# Designing a minibinder against a bacterial toxin 44 domain-containing protein

The target was a bacterial toxin 44 domain-containing protein from Bacteroidota.

Target sequence: MSFITAEGARKAQLDATDRALVANALLAGAENIVKYNTGVCHDVVAYTLYMRGARISATELVQSTGQKWLDKFDYFRGEKWDGYSIIPKGKAVGFYRLVDKTFFHSAITTGNINEVRSVNGFKLGSGWNERVDLSWVLGNRNSDGTFNYDGTKIEVYISSL

Starting binder sequence: SLIEELQELLEELVNAKKTHSSNLPAYERRKDRILEKYIAIIGGNYESDEEIEKLMDSIREVI

Predicted starting complex, target first:
Amino acid sequence: MSFITAEGARKAQLDATDRALVANALLAGAENIVKYNTGVCHDVVAYTLYMRGARISATELVQSTGQKWLDKFDYFRGEKWDGYSIIPKGKAVGFYRLVDKTFFHSAITTGNINEVRSVNGFKLGSGWNERVDLSWVLGNRNSDGTFNYDGTKIEVYISSL
Amino acid sequence: SLIEELQELLEELVNAKKTHSSNLPAYERRKDRILEKYIAIIGGNYESDEEIEKLMDSIREVI
């Protein structure tokens, strides 16, 4: 369930410049997302995207989400990560499990090589302050474009949002 | 009062859903405007109480 906090709502009303400062503090780890949003992985990524200036509506900020956020991120319309290119700062990254065809996790890039932040993602990041490098966690990409993760094959997508 | 503001928001949401039940783009635009007000309200300084939390829960259930 997605829960924007009172402080999160207060910051979301700032102008674009000041919202971007909050987003940069979140990506840098100077602020913890739980101050602003107590939701799951998809919710905290969406909040950070909104603060960065992505086209996120008020409805999308307050909605309890899970799968509904996945439709908005539209990971399949984005780019499948090649496993070595540097992902631009502030991009939503979706983790797709092939065996059950589920986006089981979302994270957001910090701009420090392929570091991401998220919550509720096990080895991909259990809390916002955990520093996670995608290459370290996922290792080499298989020849079919997948990664071996937690006993199964996954793909990594970068949202165009 | 905050309670009255939240009650009015909840009524606006329910009415928007009913009025625009067959016009999804119109409903989404109306809902979005209402929820901008909601964000402003929950971002204000208030002391939480049971009635406020119930209203906030009701609003989240409608959307």

All structures and all effects on binding were computed rather than measured.

## The middle of the binder's second helix

Trial 1 changed Leu35 to Val. The leucine lay against target Ala58, Thr59 and Val62. The variant was predicted to bind about as tightly as the starting design, which remained the baseline, the best design so far. Valine reached the same residues, suggesting that leucine's extra length was unnecessary.

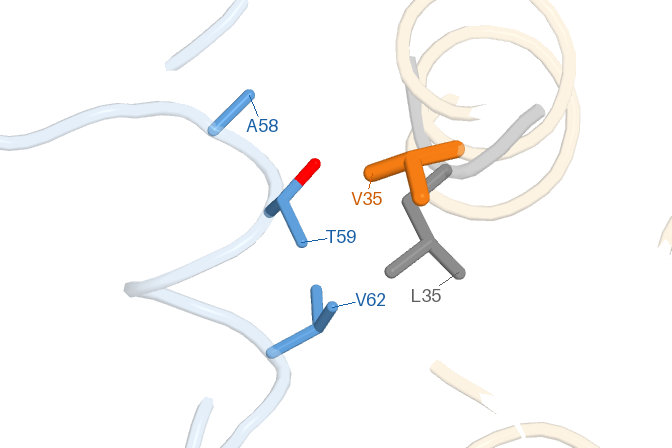
Leu35 to Val beside target Ala58, Thr59 and Val62, with the old side chain gray, the new one orange and target residues blue. These views use one predicted model apiece and draw its polar contacts as dashes; some don't hold up in repeat predictions, and the text doesn't count them.

Trial 2 changed Lys31, which rested on target Thr59, to Ala. Relative to the baseline, the computed outcome was a loss. The variant could not be placed reliably on the target; perhaps lysine's long hydrocarbon stem had helped seat the helix.

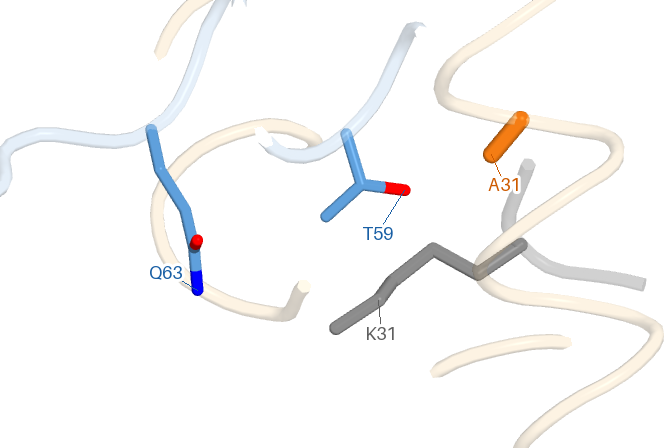
Lys31 to Ala, overlaid on the earlier design's pose, with target Thr59 and Gln63.

Trial 3 changed Asp32 to Glu. The aspartate hydrogen-bonded to target Ser57 and Thr59, and to the backbone of Ala58 and Thr59. Calculations indicated that the replacement favored complex formation, and it entered the baseline. Glutamate kept these bonds except that to Ser57, and packed against target Ser57 and Ala58. Its extra methylene probably allowed a closer fit.

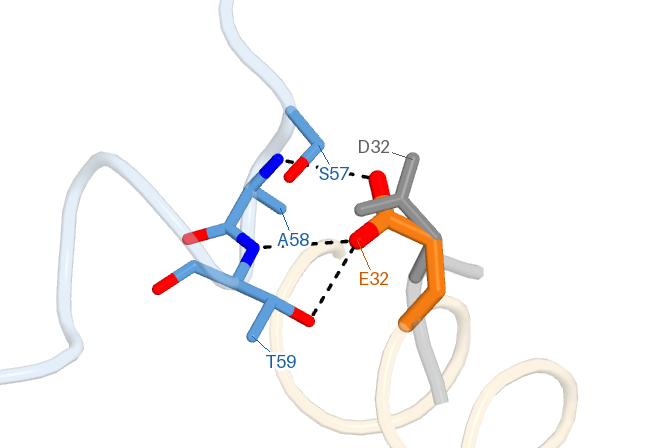
Asp32 to Glu with target Ser57, Ala58 and Thr59.

## The binder's loop and its flanking helices

Trial 4 changed Tyr46, a loop residue that grazed target Arg10, to Glu. This strengthened the predicted interaction and was carried forward. Glu46 formed a salt bridge with Arg10, the likely source of the gain. Elsewhere, binder Glu53 and Arg60 engaged target Met1, and Glu32 bonded to target Ser57, although binder Gly44 lost its backbone bond to Arg10.

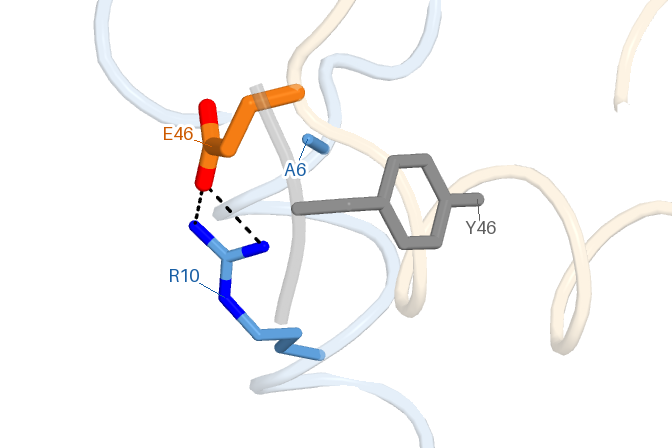
Tyr46 to Glu with target Ala6 and Arg10.

Trial 5 changed Glu53, which leaned on target Met1 from the third helix, to Leu. The modelled complex was much less tightly bound than the baseline. Leucine found no lasting contact, and the hydrogen bonds from Glu32 to target Ser57 and from the Arg60 backbone to target Gln63 disappeared, suggesting a wider shift.

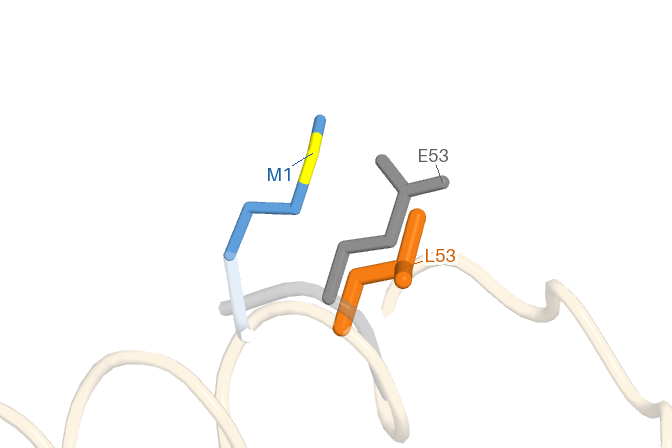
Glu53 to Leu with target Met1.

Trial 6 changed Tyr38, a second-helix residue lying against target Val62, to Ile. Compared with the baseline, the predicted result was a large loss. Isoleucine made no consistent contact, probably because the shorter, branched side chain could not follow the ring's path.

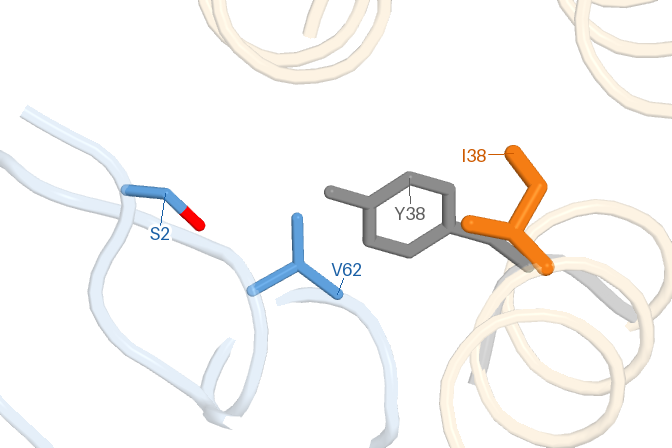
Tyr38 to Ile with target Ser2 and Val62.

Trial 7 changed Arg60 to Phe in the third helix. The arginine hydrogen-bonded to the backbone of target Met1 and touched target Phe3, while its own backbone bonded to target Gln63. In the calculations, the replacement strongly disfavored complex formation. Phenylalanine lay against target Met1 and Ser2, but this packing apparently could not make up for the lost hydrogen bonds.

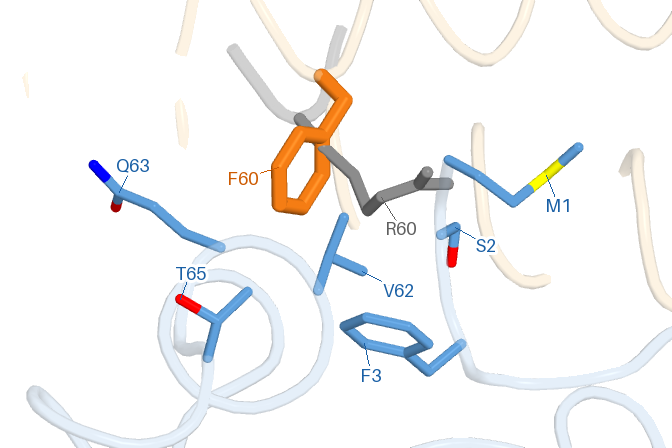
Arg60 to Phe with target Met1, Ser2, Phe3, Val62, Gln63 and Thr65.

Trial 8 changed Arg60, with those same contacts, to Val. This greatly weakened the modelled interaction. Valine only brushed target Met1, Ser2 and Val62, and binder Leu35 and Ile39 lost some packing. Both nonpolar replacements pointed to a need for a hydrogen-bonding side chain.

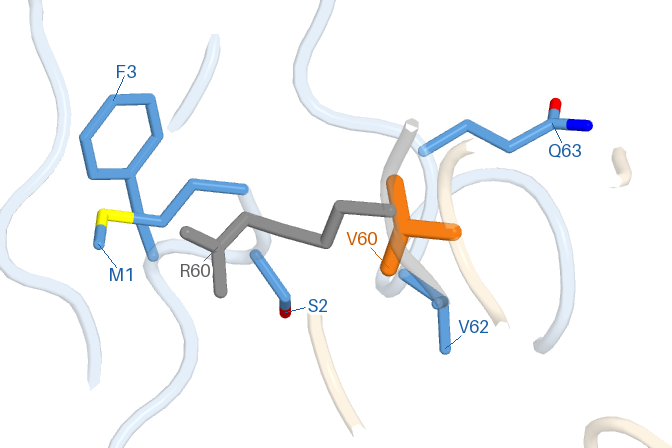
Arg60 to Val with target Met1, Ser2, Phe3, Val62 and Gln63.

## Around target Ala58 and Thr59

Trial 9 changed Glu32, hydrogen-bonded along target Ser57 to Thr59, to Gln. The variant was predicted to bind far less tightly than the baseline. No dependable placement emerged. Since glutamine is similar in size but neutral, the charge probably mattered: carboxylates suit the exposed backbone NH groups at the start of a helix, where target Ala58 and Thr59 sat.

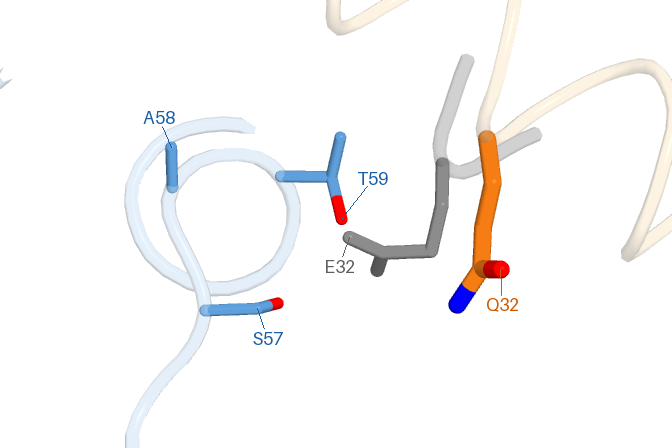
Glu32 to Gln with target Ser57, Ala58 and Thr59.

Trial 10 changed Ala26 to Glu and Leu35 to Ala, both in the second helix. Ala26 had no persistent target contact, whereas Leu35 touched target Ala58, Thr59 and Val62. The computed outcome was a gain, and both replacements joined the baseline.

Glu26 also lacked a steady partner, and Ala35 kept leucine's neighbors. The Glu32 backbone and binder Ile63 gained contacts with target Thr59, and Arg60 with target Val62, while some contacts with target Ser57, Leu61 and Gln63 lapsed. Alanine may have let the helix settle closer, but neither replacement was tested alone.

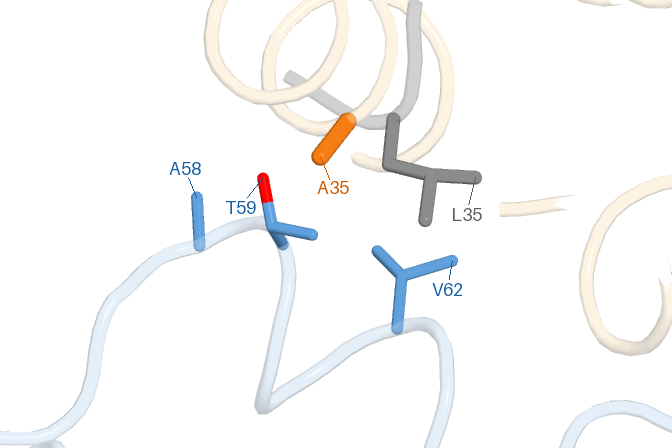
Leu35 to Ala with target Ala58, Thr59 and Val62.

## Around target Met1

Trial 11 changed Asp57, a third-helix residue that skimmed target Met1, to Val. Calculations indicated a roughly neutral effect on complex formation, so the baseline stood. Valine's contact was equally faint, as might be expected at the edge of an interface.

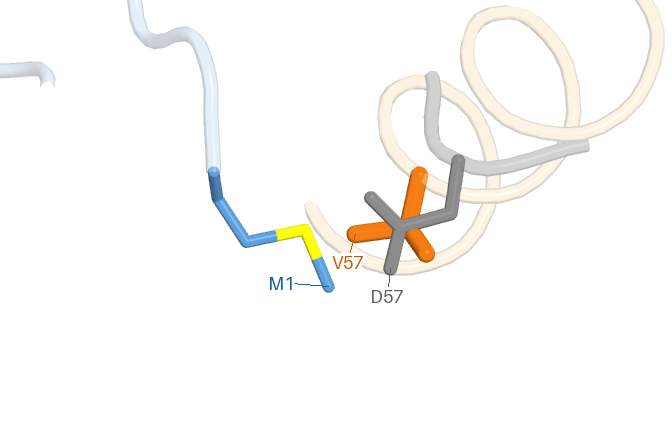
Asp57 to Val with target Met1.

Trial 12 changed Arg60 to Gln. The arginine now packed against target Met1 and Val62 and still bonded to the Met1 backbone. The replacement left the predicted interaction essentially unchanged and was not kept. Glutamine only grazed target Met1, Ser2, Val62 and Gln63, so contacts did not explain the tolerance. A flexible polar side chain may suffice, although the baseline had changed since phenylalanine and valine were tried.

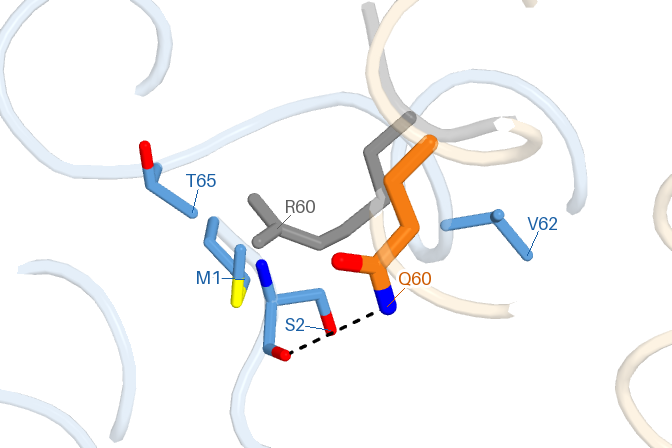
Arg60 to Gln with target Met1, Ser2, Val62 and Thr65.

## The hydrophobic patch and its margins

Trial 13 changed Tyr38, still resting on target Val62, to Arg. The variant was expected to bind much less tightly than the baseline. Its position on the target was uncertain, but a flexible, charged side chain was plausibly a poor substitute for a ring against valine.

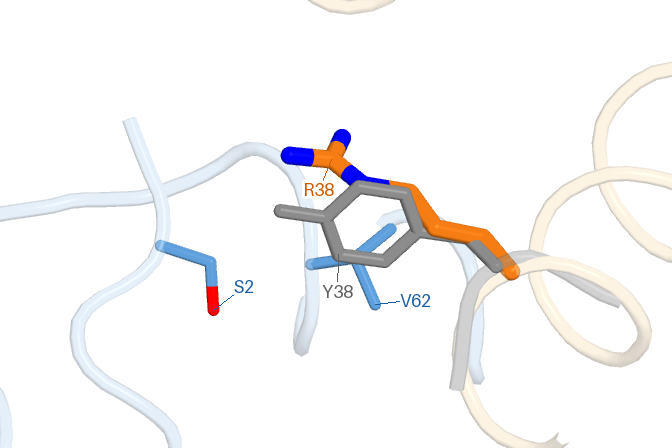
Tyr38 to Arg with target Ser2 and Val62.

Trial 14 changed Ile39 to Trp and Ala40 to Asn in the second helix. Ile39 contacted target Ala9, Gln13 and Val62, while Ala40 just reached Gln13. Against the baseline, the pair gave a large predicted loss. Tryptophan additionally touched target Ile4, Ala12, Ala58 and Leu61, Asn40 remained marginal, and Ala35 lost target Thr59. The bulky ring may have wedged the helix away, though the two effects were not separated.

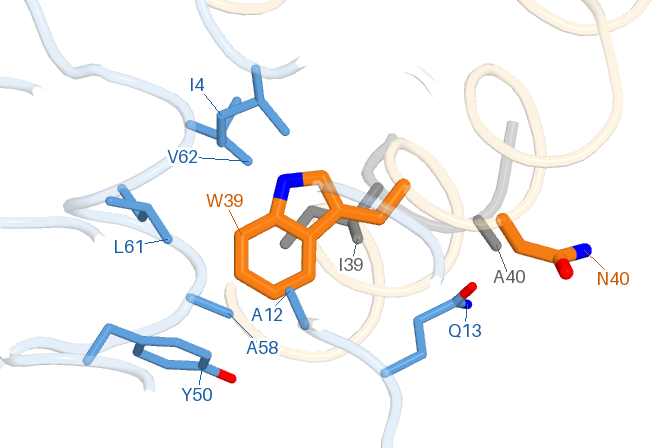
Ile39 to Trp and Ala40 to Asn with target Ile4, Ala12, Gln13, Tyr50, Ala58, Leu61 and Val62.

Trial 15 changed Tyr38 to Leu at the contact with target Val62. The replacement was calculated to strongly disfavor complex formation. Leucine still touched that valine, but binder Ala35 and Arg60 no longer did. The Glu46 salt bridge also broke, while binder Asn45 met target Ala6. Tyrosine's shape may therefore have helped orient the whole binder.

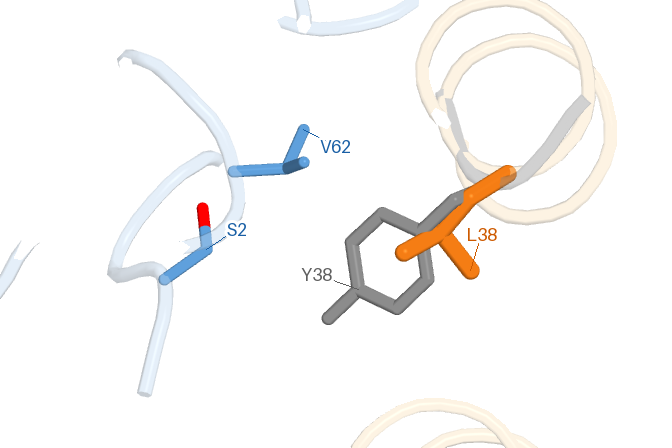
Tyr38 to Leu with target Ser2 and Val62.

Trial 16 changed Ala35, nestled against target Ala58, Thr59 and Val62, to Val. This sharply weakened the computed interaction. Valine kept those neighbors, but Glu32 lost its hold on target Ala58 and its own backbone's bond to target Thr59. The added bulk probably displaced the glutamate. This was compatible with trial 1, where valine had merely matched another bulky residue, leucine.

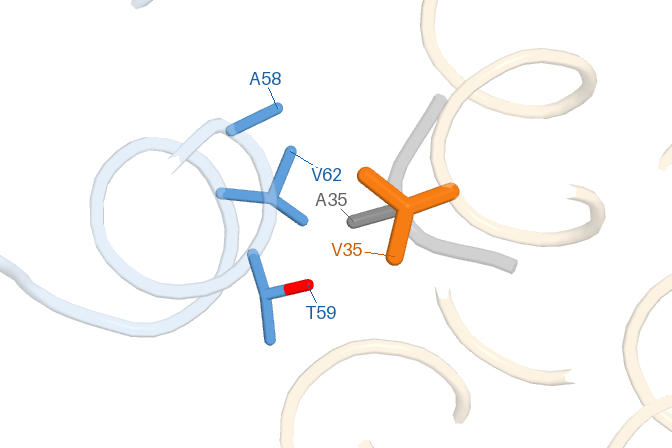
Ala35 to Val with target Ala58, Thr59 and Val62.

Trial 17 changed Ala40, in glancing contact with target Gln13, to Leu. The modelled complex was about as tight as the baseline, which was retained. The Ile39 backbone gained a hydrogen bond to Gln13, but leucine itself scarcely reached the target and presumably buried little surface.

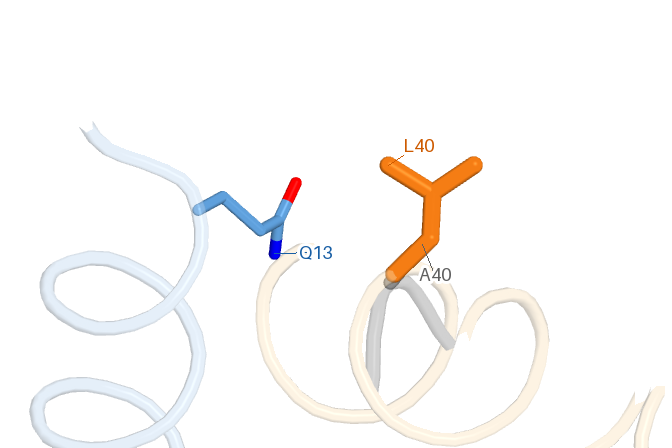
Ala40 to Leu with target Gln13.

Trial 18 changed Asp57, which lightly touched target Met1, to Ala. The predicted outcome was neither a clear gain nor a clear loss, and the baseline stood. Alanine had no stable contact, although the binder's Ile63 backbone bonded to target Lys68. Again, the side chain at position 57 seemed to matter little.

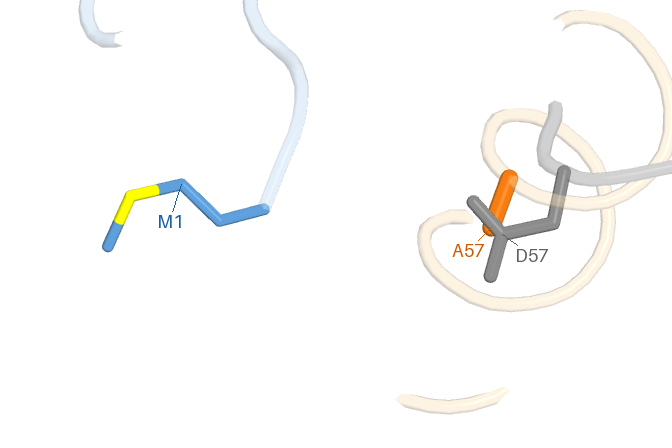
Asp57 to Ala with target Met1.

## The interface as a whole

The best design came from trial 10 and carried Ala26 to Glu, Asp32 to Glu, Leu35 to Ala and Tyr46 to Glu. It was predicted to bind far better than the starting design, with a confidently modelled interface.

Final binder sequence: SLIEELQELLEELVNAKKTHSSNLPEYERRKERIAEKYIAIIGGNEESDEEIEKLMDSIREVI

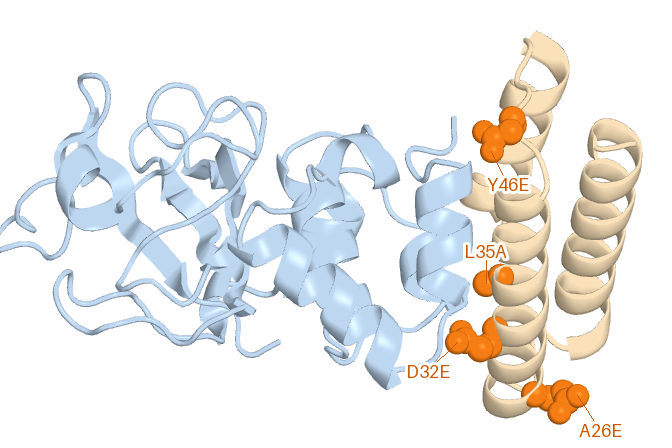
The final complex, with the target pale blue, the binder pale orange and side chains that differ from the start as orange spheres.

The predictions favored a binder with acidic anchors: Glu32 against target Ala58 and Thr59, and Glu46 paired with target Arg10. Between them, they favored a small alanine at position 35, tyrosine at 38 against target Val62, and retention of the medium-sized, hydrophobic Ile39. Lys31 beside target Thr59 and Glu53 beside target Met1 were worth keeping, as was a long polar residue at 60. Binder positions 40 and 57 tolerated the single replacements tried.

The calculations argued against neutralizing position 32, enlarging Ala35, substituting Ile, Leu or Arg for Tyr38, placing nonpolar residues at 53 or 60, or combining Trp39 with Asn40. On this target, added contacts appeared to count for less than a fit that left the neighboring interactions intact.